Scientist: The starting design is an antibody Fv against a DUF424 family protein from a Candidatus Woesearchaeota archaeon, with each chain numbered sequentially.

The target: MFYYKIHESHAGYLIAACDKSICGKTLKSKGLEFHVNPRFYKDKTASPTQMKKLLQIASSANLIGKDVVQLAVDLGLIDKENVIKIQGIPHAQVVVVQL

The starting design: VH: EVQLQESGPSLVKPSQTLSLTCSVTGDSVDDHPWSWIRKFPGNKLEYMGYIVLDDLSIYHPSLKSRISITRDTSKNQYYLQLNSVTTEDTATYYCARLNLEYWGQGTSVTVSS VL: DIVLTQSPATLSVTPGDSVSLSCRASQSVYSRLHWYQQKSHESPRLLIKYASTLLSGIPSRFSGSGSGTDFTLSINSVETEDFGMYFCQQNFGKPPTFGGGTKLEIK

Predicted complex (target, then binder):
Amino acid sequence: MFYYKIHESHAGYLIAACDKSICGKTLKSKGLEFHVNPRFYKDKTASPTQMKKLLQIASSANLIGKDVVQLAVDLGLIDKENVIKIQGIPHAQVVVVQL
Amino acid sequence: EVQLQESGPSLVKPSQTLSLTCSVTGDSVDDHPWSWIRKFPGNKLEYMGYIVLDDLSIYHPSLKSRISITRDTSKNQYYLQLNSVTTEDTATYYCARLNLEYWGQGTSVTVSS
Amino acid sequence: DIVLTQSPATLSVTPGDSVSLSCRASQSVYSRLHWYQQKSHESPRLLIKYASTLLSGIPSRFSGSGSGTDFTLSINSVETEDFGMYFCQQNFGKPPTFGGGTKLEIK
Repeated sequence: MFYYKIHESHAGYLIAACDKSICGKTLKSKGLEFHVNPRFYKDKTASPTQMKKLLQIASSANLIGKDVVQLAVDLGLIDKENVIKIQGIPHAQVVVVQL
Repeated sequence: EVQLQESGPSLVKPSQTLSLTCSVTGDSVDDHPWSWIRKFPGNKLEYMGYIVLDDLSIYHPSLKSRISITRDTSKNQYYLQLNSVTTEDTATYYCARLNLEYWGQGTSVTVSS
Repeated sequence: DIVLTQSPATLSVTPGDSVSLSCRASQSVYSRLHWYQQKSHESPRLLIKYASTLLSGIPSRFSGSGSGTDFTLSINSVETEDFGMYFCQQNFGKPPTFGGGTKLEIK
């Protein structure tokens, strides 16, 4: 299960999504600090099947968490070489080109 | 293999509600977002909206106050409801899977007294 | 809304001619621009997805190019079955939108 929030812009949707287990945590790695901010990531919940449909309508996505990033990799949405890790937790930002 | 079929009335009076059904075979309505598109006289196409989740449908801004797109996964169908129609809603209505690779055959709807 | 402007509105040609149809977006849609053909009394048919990817079963005389705001559908050596309406459509922005269409007709 994931948390997600849809951020609307003039040109489309940014889907912010995270694994439920890490929402609200602050991740630290080599002087880098990343807060998994509930105001940015948490509005509703989604199963993996629901997240796949949400990603199909996105113009871009901001994903953090092992499971949500793996889902996007499995869908061919991102290359795994473009995933960064913060405290061992995968993070990716993508422009959704094709699903 | 994926097939979509529109059904509903061909004539609706002004101020009434237009209701259309899309029946899907060869795919599950739960597995994809699904769209409604219409073609006006004069060959203009309008993307009316699509359903993503039971509680998430996205609509063209000009229709937002009077459109509803819903689904019933047990019947493998999804629906269009357009309230308060006028003669300007006369069009051919198509259902389609979100990426528009699969379309129904279209159903012609006339709004007239 | 992202406005797609297609030009020309009508293109009259003889079979065998090569043609280009233009679609211009009011803002960048990256490569999320798709081309459809619609003949009389038929549903639209997807020809090209993501600006340049030809769908299976579509003749190789069709090709697409462009990114950002300027897109072109090309037909090399038009055949009689190619006459009809051509639409571009973007699905980057909300809502998805169609261009006004180009009618390809026999001269």

How does it sit?

Colleague: The heavy chain covers a target helix at Q50, K53, L54, Q56 and I57, and reaches strand residues I6, Y13 and K44. The light chain meets the target around A11, S59 and V97. Every structure and binding outcome here is computed, not measured in a laboratory.

Scientist: Does heavy-chain V52M with light-chain Y50M sacrifice binding strength?

Colleague: Yes, predicted strength falls sharply, and the pose becomes uncertain. Heavy-chain V52 nestles against target K53, L54 and I57, where methionine may be too long. Light-chain Y50 also gives up the ring lying on target V97 and Q98.

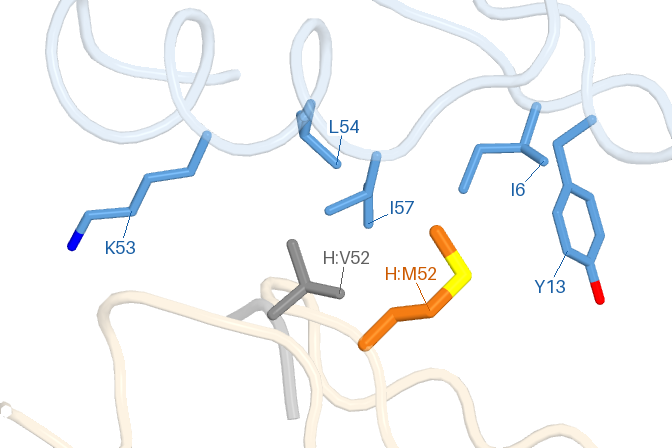
Heavy-chain V52M near target K53, L54 and I57, with the old side chain gray, the new orange and target residues blue. Only one of the repeated predictions is pictured each time, with dashes for its possible hydrogen bonds; the text counts only contacts that most of the models share.

Scientist: Evaluate heavy-chain P33D/L53N/I58W with light-chain Q27L.

Colleague: Predicted affinity decreases greatly, with no reliable pose. Heavy-chain P33 and L53 rest on the target helix, so polar replacements probably forfeit nonpolar contact. Tryptophan may also crowd target Y13.

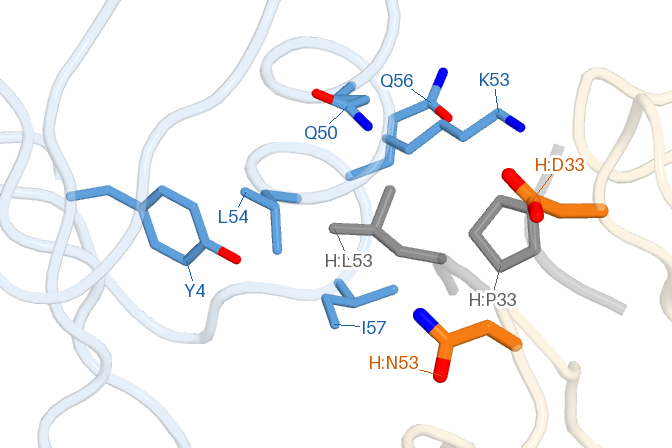
Heavy-chain P33D/L53N near target Q50, K53 and L54.

Scientist: Should I expect heavy-chain D31E/L53R/I58P with light-chain K94R to leave binding intact?

Colleague: Expect it to become much worse, with the placement unresolved. Heavy-chain L53R puts a charge where leucine covers target L54, plausibly a poor trade. Light-chain K94R keeps the charge that pairs with target E8 but changes its shape.

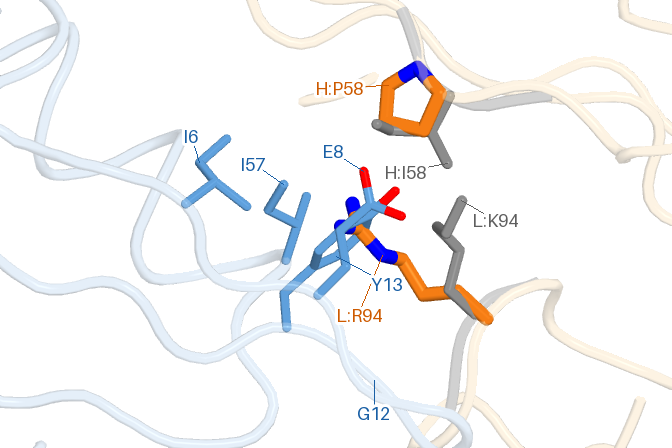
Light-chain K94R and heavy-chain I58P near target E8 and Y13, overlaid on the earlier pose.

Scientist: Is heavy-chain L98F with light-chain R32N deleterious?

Colleague: No, it is predicted to be advantageous and becomes the working design. Heavy-chain 98 shifts from target Q56 to I57, which heavy-chain P33 now meets too. Better nonpolar coverage may outweigh losing light-chain R32's hydrogen bonds to the target backbone and light-chain K94's salt bridge to target E8.

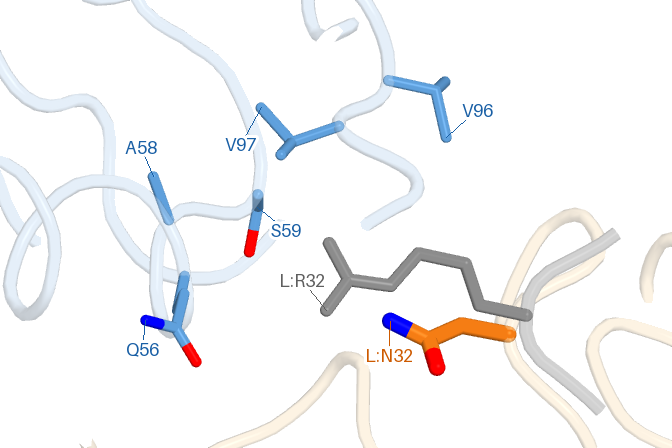
Light-chain R32N near target A58, V96 and V97.

Scientist: I was wondering whether heavy-chain D30N/D31H/L56D/I58N makes a weaker binder.

Colleague: Yes, far weaker in the prediction, with no dependable pose. D30N removes the charge paired with target K53, while L56D and I58N put polar groups where nonpolar ones cover target I6 and Y13.

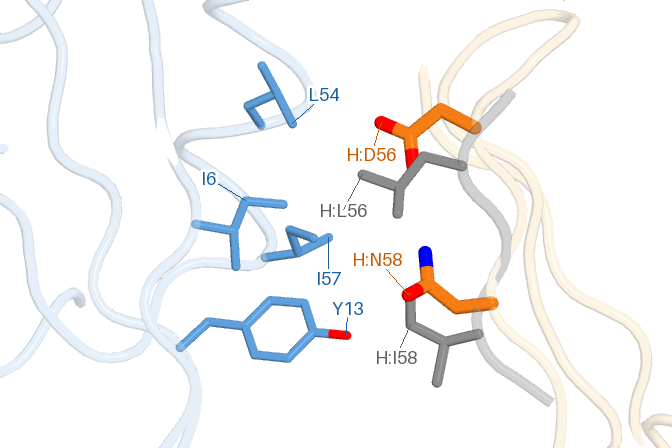
Heavy-chain L56D/I58N near target I6 and Y13, overlaid on the earlier pose.

Scientist: Comment on whether heavy-chain H32N/V52T favours binding.

Colleague: It strongly disfavours predicted binding and leaves the pose unsettled. Threonine is about valine's size, but its hydroxyl may be unwelcome beside target L54 and I57. The histidine only grazes target K53 and Q56, though its loss could contribute.

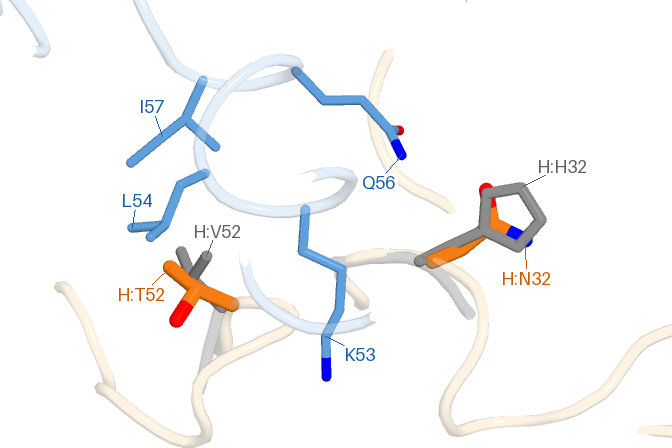
Heavy-chain V52T/H32N near target K53, L54, Q56 and I57, overlaid on the earlier pose.

Scientist: Does heavy-chain D30L/P33Y/L53R with light-chain S31V sacrifice strength?

Colleague: Yes, a great deal of predicted strength, and no clear pose emerges. The salt bridge to target K53 loses its acid, and tyrosine may not fit where proline tucks against target K53, Q56 and I57.

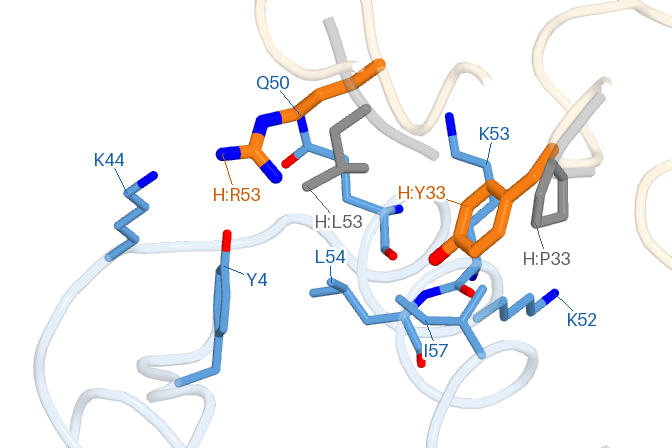
Heavy-chain P33Y/L53R near target K53, L54 and I57, overlaid on the earlier pose.

Scientist: Evaluate heavy-chain D31N/F98I with light-chain Y50F/P96Y.

Colleague: Predicted affinity increases, making this the working design. Heavy-chain I98 keeps contact with target I57. Light-chain F50 stays on target Q98 and L99 but loses tyrosine's hydrogen bond to the L99 backbone, which now bonds to heavy-chain N99. Light-chain N32 gains hydrogen bonds to target V97 and Q98. No single mutation can take the credit.

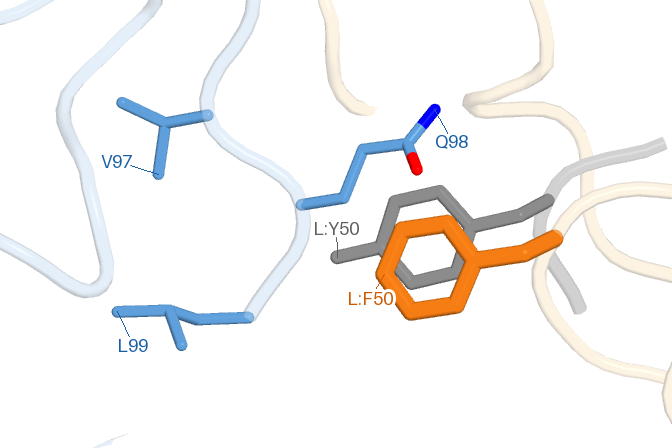
Light-chain Y50F near target V97, Q98 and L99.

Scientist: Should I expect heavy-chain L56D with light-chain Y30F/S31P/F50A to leave binding intact?

Colleague: Expect a large change for the worse, without a trustworthy pose. Aspartate seems ill suited to target I6, and alanine probably cannot replace the ring covering target Q98 and L99.

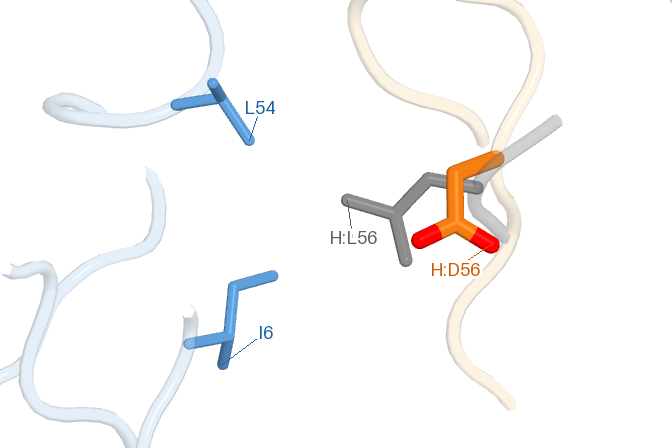
Heavy-chain L56D near target I6 and L54, overlaid on the earlier pose.

Scientist: Is heavy-chain N31D/D54E with light-chain F92L/K94Q deleterious?

Colleague: No, predicted binding improves, and this becomes the working design. The restored heavy-chain D31 hydrogen-bonds through its backbone to target Q56, and heavy-chain H32 bonds to Q56 too. Light-chain L92 moves from target S59 and V96 to A11 and G12. Light-chain Q94 stays on target Y13 without the E8 salt bridge, which had reappeared, suggesting that pairing is dispensable. Heavy-chain E54 makes no lasting contact.

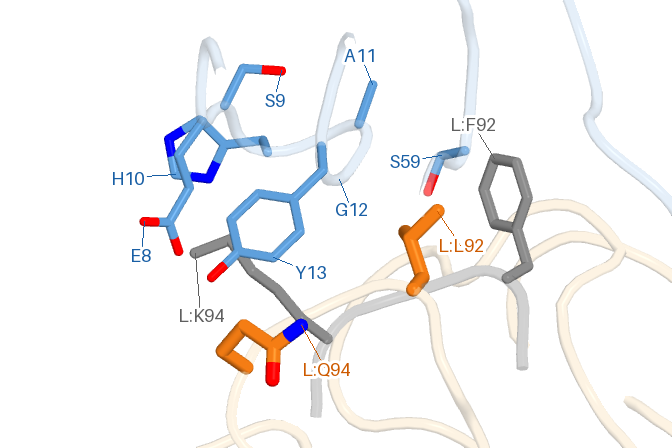
Light-chain K94Q/F92L near target E8, A11, G12 and Y13.

Scientist: Might heavy-chain D31Y/L53V/I58P with light-chain Y30V make a weaker binder?

Colleague: Yes, it is predicted to be weaker. All three heavy-chain positions keep their partners, including valine on target Q50, K53 and L54. The visible loss is light-chain 30, where the shorter valine no longer reaches target A11, which may explain the decline.

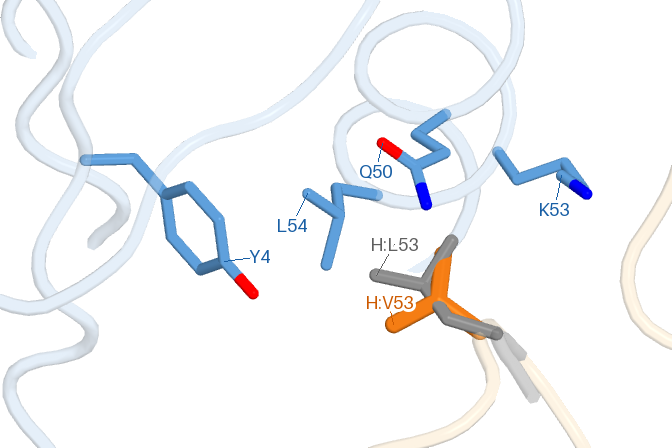
Heavy-chain L53V near target Q50, K53 and L54.

Scientist: Comment on heavy-chain D30F/P33A/I98V with light-chain N91L.

Colleague: It heavily disfavours modelled binding. Heavy-chain F30 finds target T49 and keeps the backbone bond to target K53, but loses the salt bridge. The smaller heavy-chain A33 and V98 withdraw from target I57, probably leaving it poorly covered.

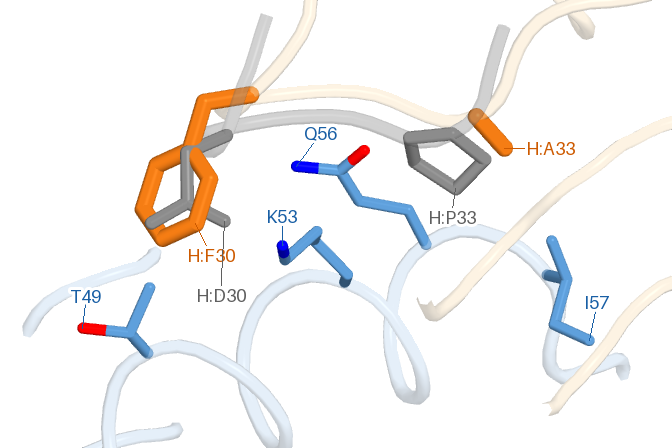
Heavy-chain P33A/D30F near target T49, K53 and I57.

Scientist: Does heavy-chain D31P/V52S/N99Q with light-chain Y96R sacrifice strength?

Colleague: Yes, the predicted loss is large, and the pose is unreliable. Serine offers target L54 and I57 little nonpolar surface. Proline and glutamine may also disturb the hydrogen bonds to target Q56 and L99, respectively.

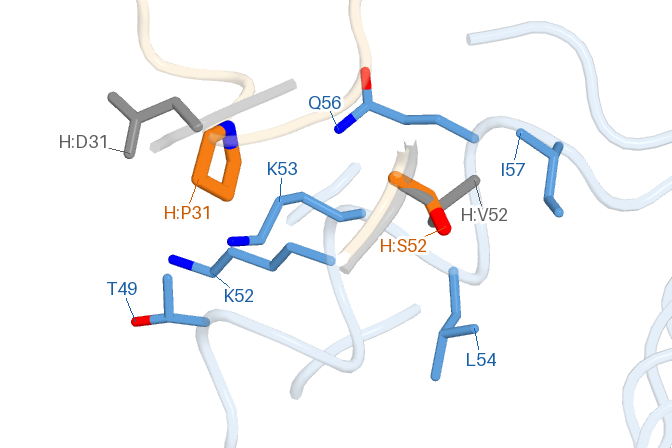
Heavy-chain V52S/D31P near target L54, Q56 and I57, overlaid on the earlier pose.

Scientist: Evaluate heavy-chain H32Q/D55Y with light-chain L92K/Y96F.

Colleague: Predicted affinity decreases markedly. Heavy-chain Q32 still bonds to target Q56 but lacks histidine's packing, and heavy-chain D31 loses its bond there. Light-chain K92 leaves target A11 and G12 for S59. Heavy-chain Y55's contact with target K44 apparently cannot compensate.

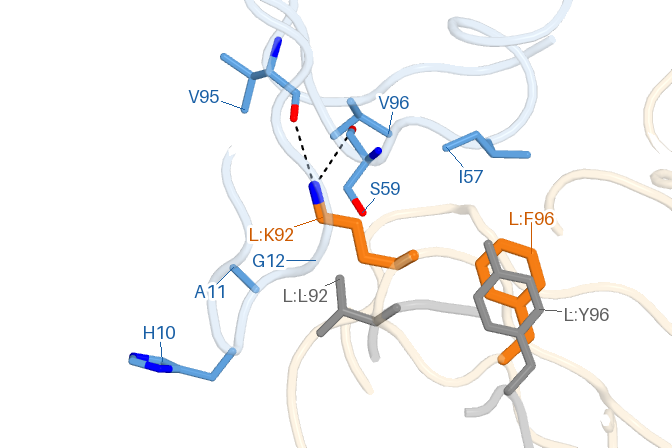
Light-chain L92K/Y96F near target A11, G12, I57 and S59.

Scientist: Should I expect heavy-chain H32Y/I98T with light-chain N91H/L92F to change binding?

Colleague: Yes, much for the worse in the prediction. Heavy-chain 31 and 32 both lose their hydrogen bonds to target Q56, and heavy-chain T98 loses target I57. These losses probably outweigh light-chain F92's contacts with target A11 and S59.

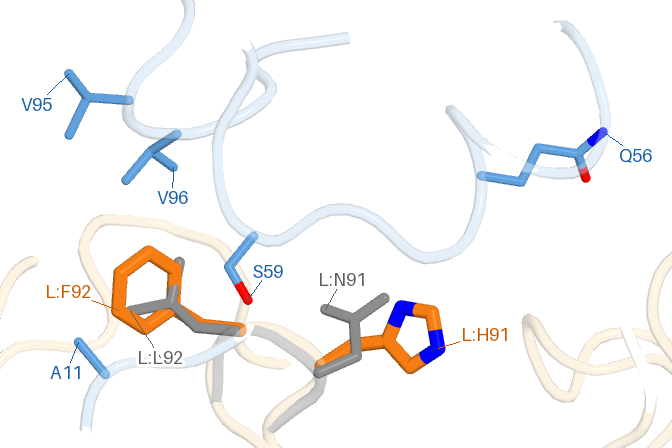
Light-chain L92F/N91H near target A11 and S59, with the old binder overlaid on the new pose.

Scientist: Is heavy-chain D55Y with light-chain Y30W/F50R/L92D deleterious?

Colleague: Yes, predicted to be severely so, although heavy-chain Y55 gains hydrogen bonds to target Y4 and T45. Light-chain W30 and D92 largely abandon target A11, and light-chain R50 trades target Q98 for V97. Both heavy-chain bonds to target Q56 vanish, suggesting a wider shift.

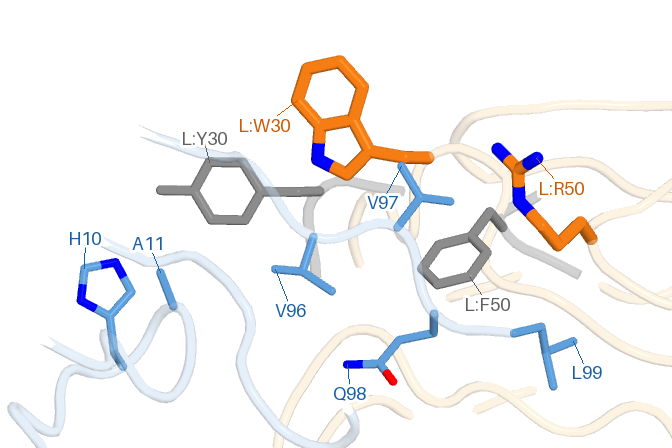
Light-chain F50R/Y30W near target A11, V97 and Q98.

Scientist: Which design is best overall?

Colleague: The working design from the tenth trial, carrying heavy-chain D54E/L98I and light-chain R32N/Y50F/F92L/K94Q/P96Y. Its predicted binding is far better than the start's, with a confidently modelled interface.

Its sequence: VH: EVQLQESGPSLVKPSQTLSLTCSVTGDSVDDHPWSWIRKFPGNKLEYMGYIVLEDLSIYHPSLKSRISITRDTSKNQYYLQLNSVTTEDTATYYCARINLEYWGQGTSVTVSS VL: DIVLTQSPATLSVTPGDSVSLSCRASQSVYSNLHWYQQKSHESPRLLIKFASTLLSGIPSRFSGSGSGTDFTLSINSVETEDFGMYFCQQNLGQPYTFGGGTKLEIK

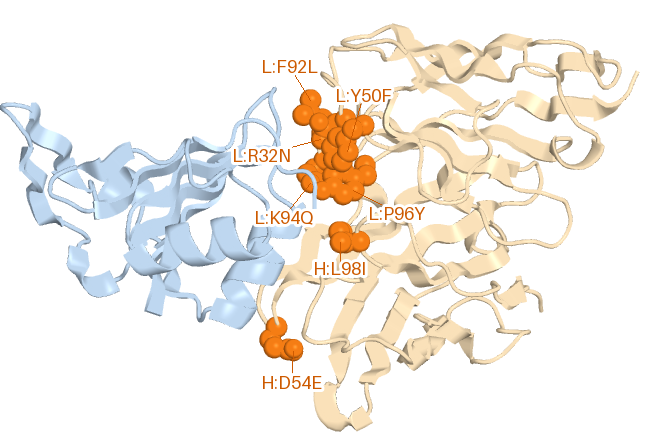
The whole final complex, with the target pale blue, the binder pale orange and side chains differing from the start as orange spheres.

Scientist: What does this target want from a binder?

Colleague: Mutations always come in groups, so individual preferences are inferences. The predictions favour nonpolar coverage of the target helix around L54 and I57 by heavy-chain P33, Y50, V52, L53 and a residue at 98 as substantial as isoleucine or phenylalanine. Polar partners border that patch: acidic heavy-chain D30 for target K53, and heavy-chain H32 and the D31 backbone for target Q56.

Farther out, they favour heavy-chain I58 on target Y13, heavy-chain N99 bonding to the target L99 backbone, light-chain Y30 and L92 against target A11, and an aromatic light-chain 50 on target Q98. They disfavour putting polar or charged groups on the nonpolar patches, resizing heavy-chain 33 or 52, and gaining peripheral contacts at the expense of target Q56 and I57.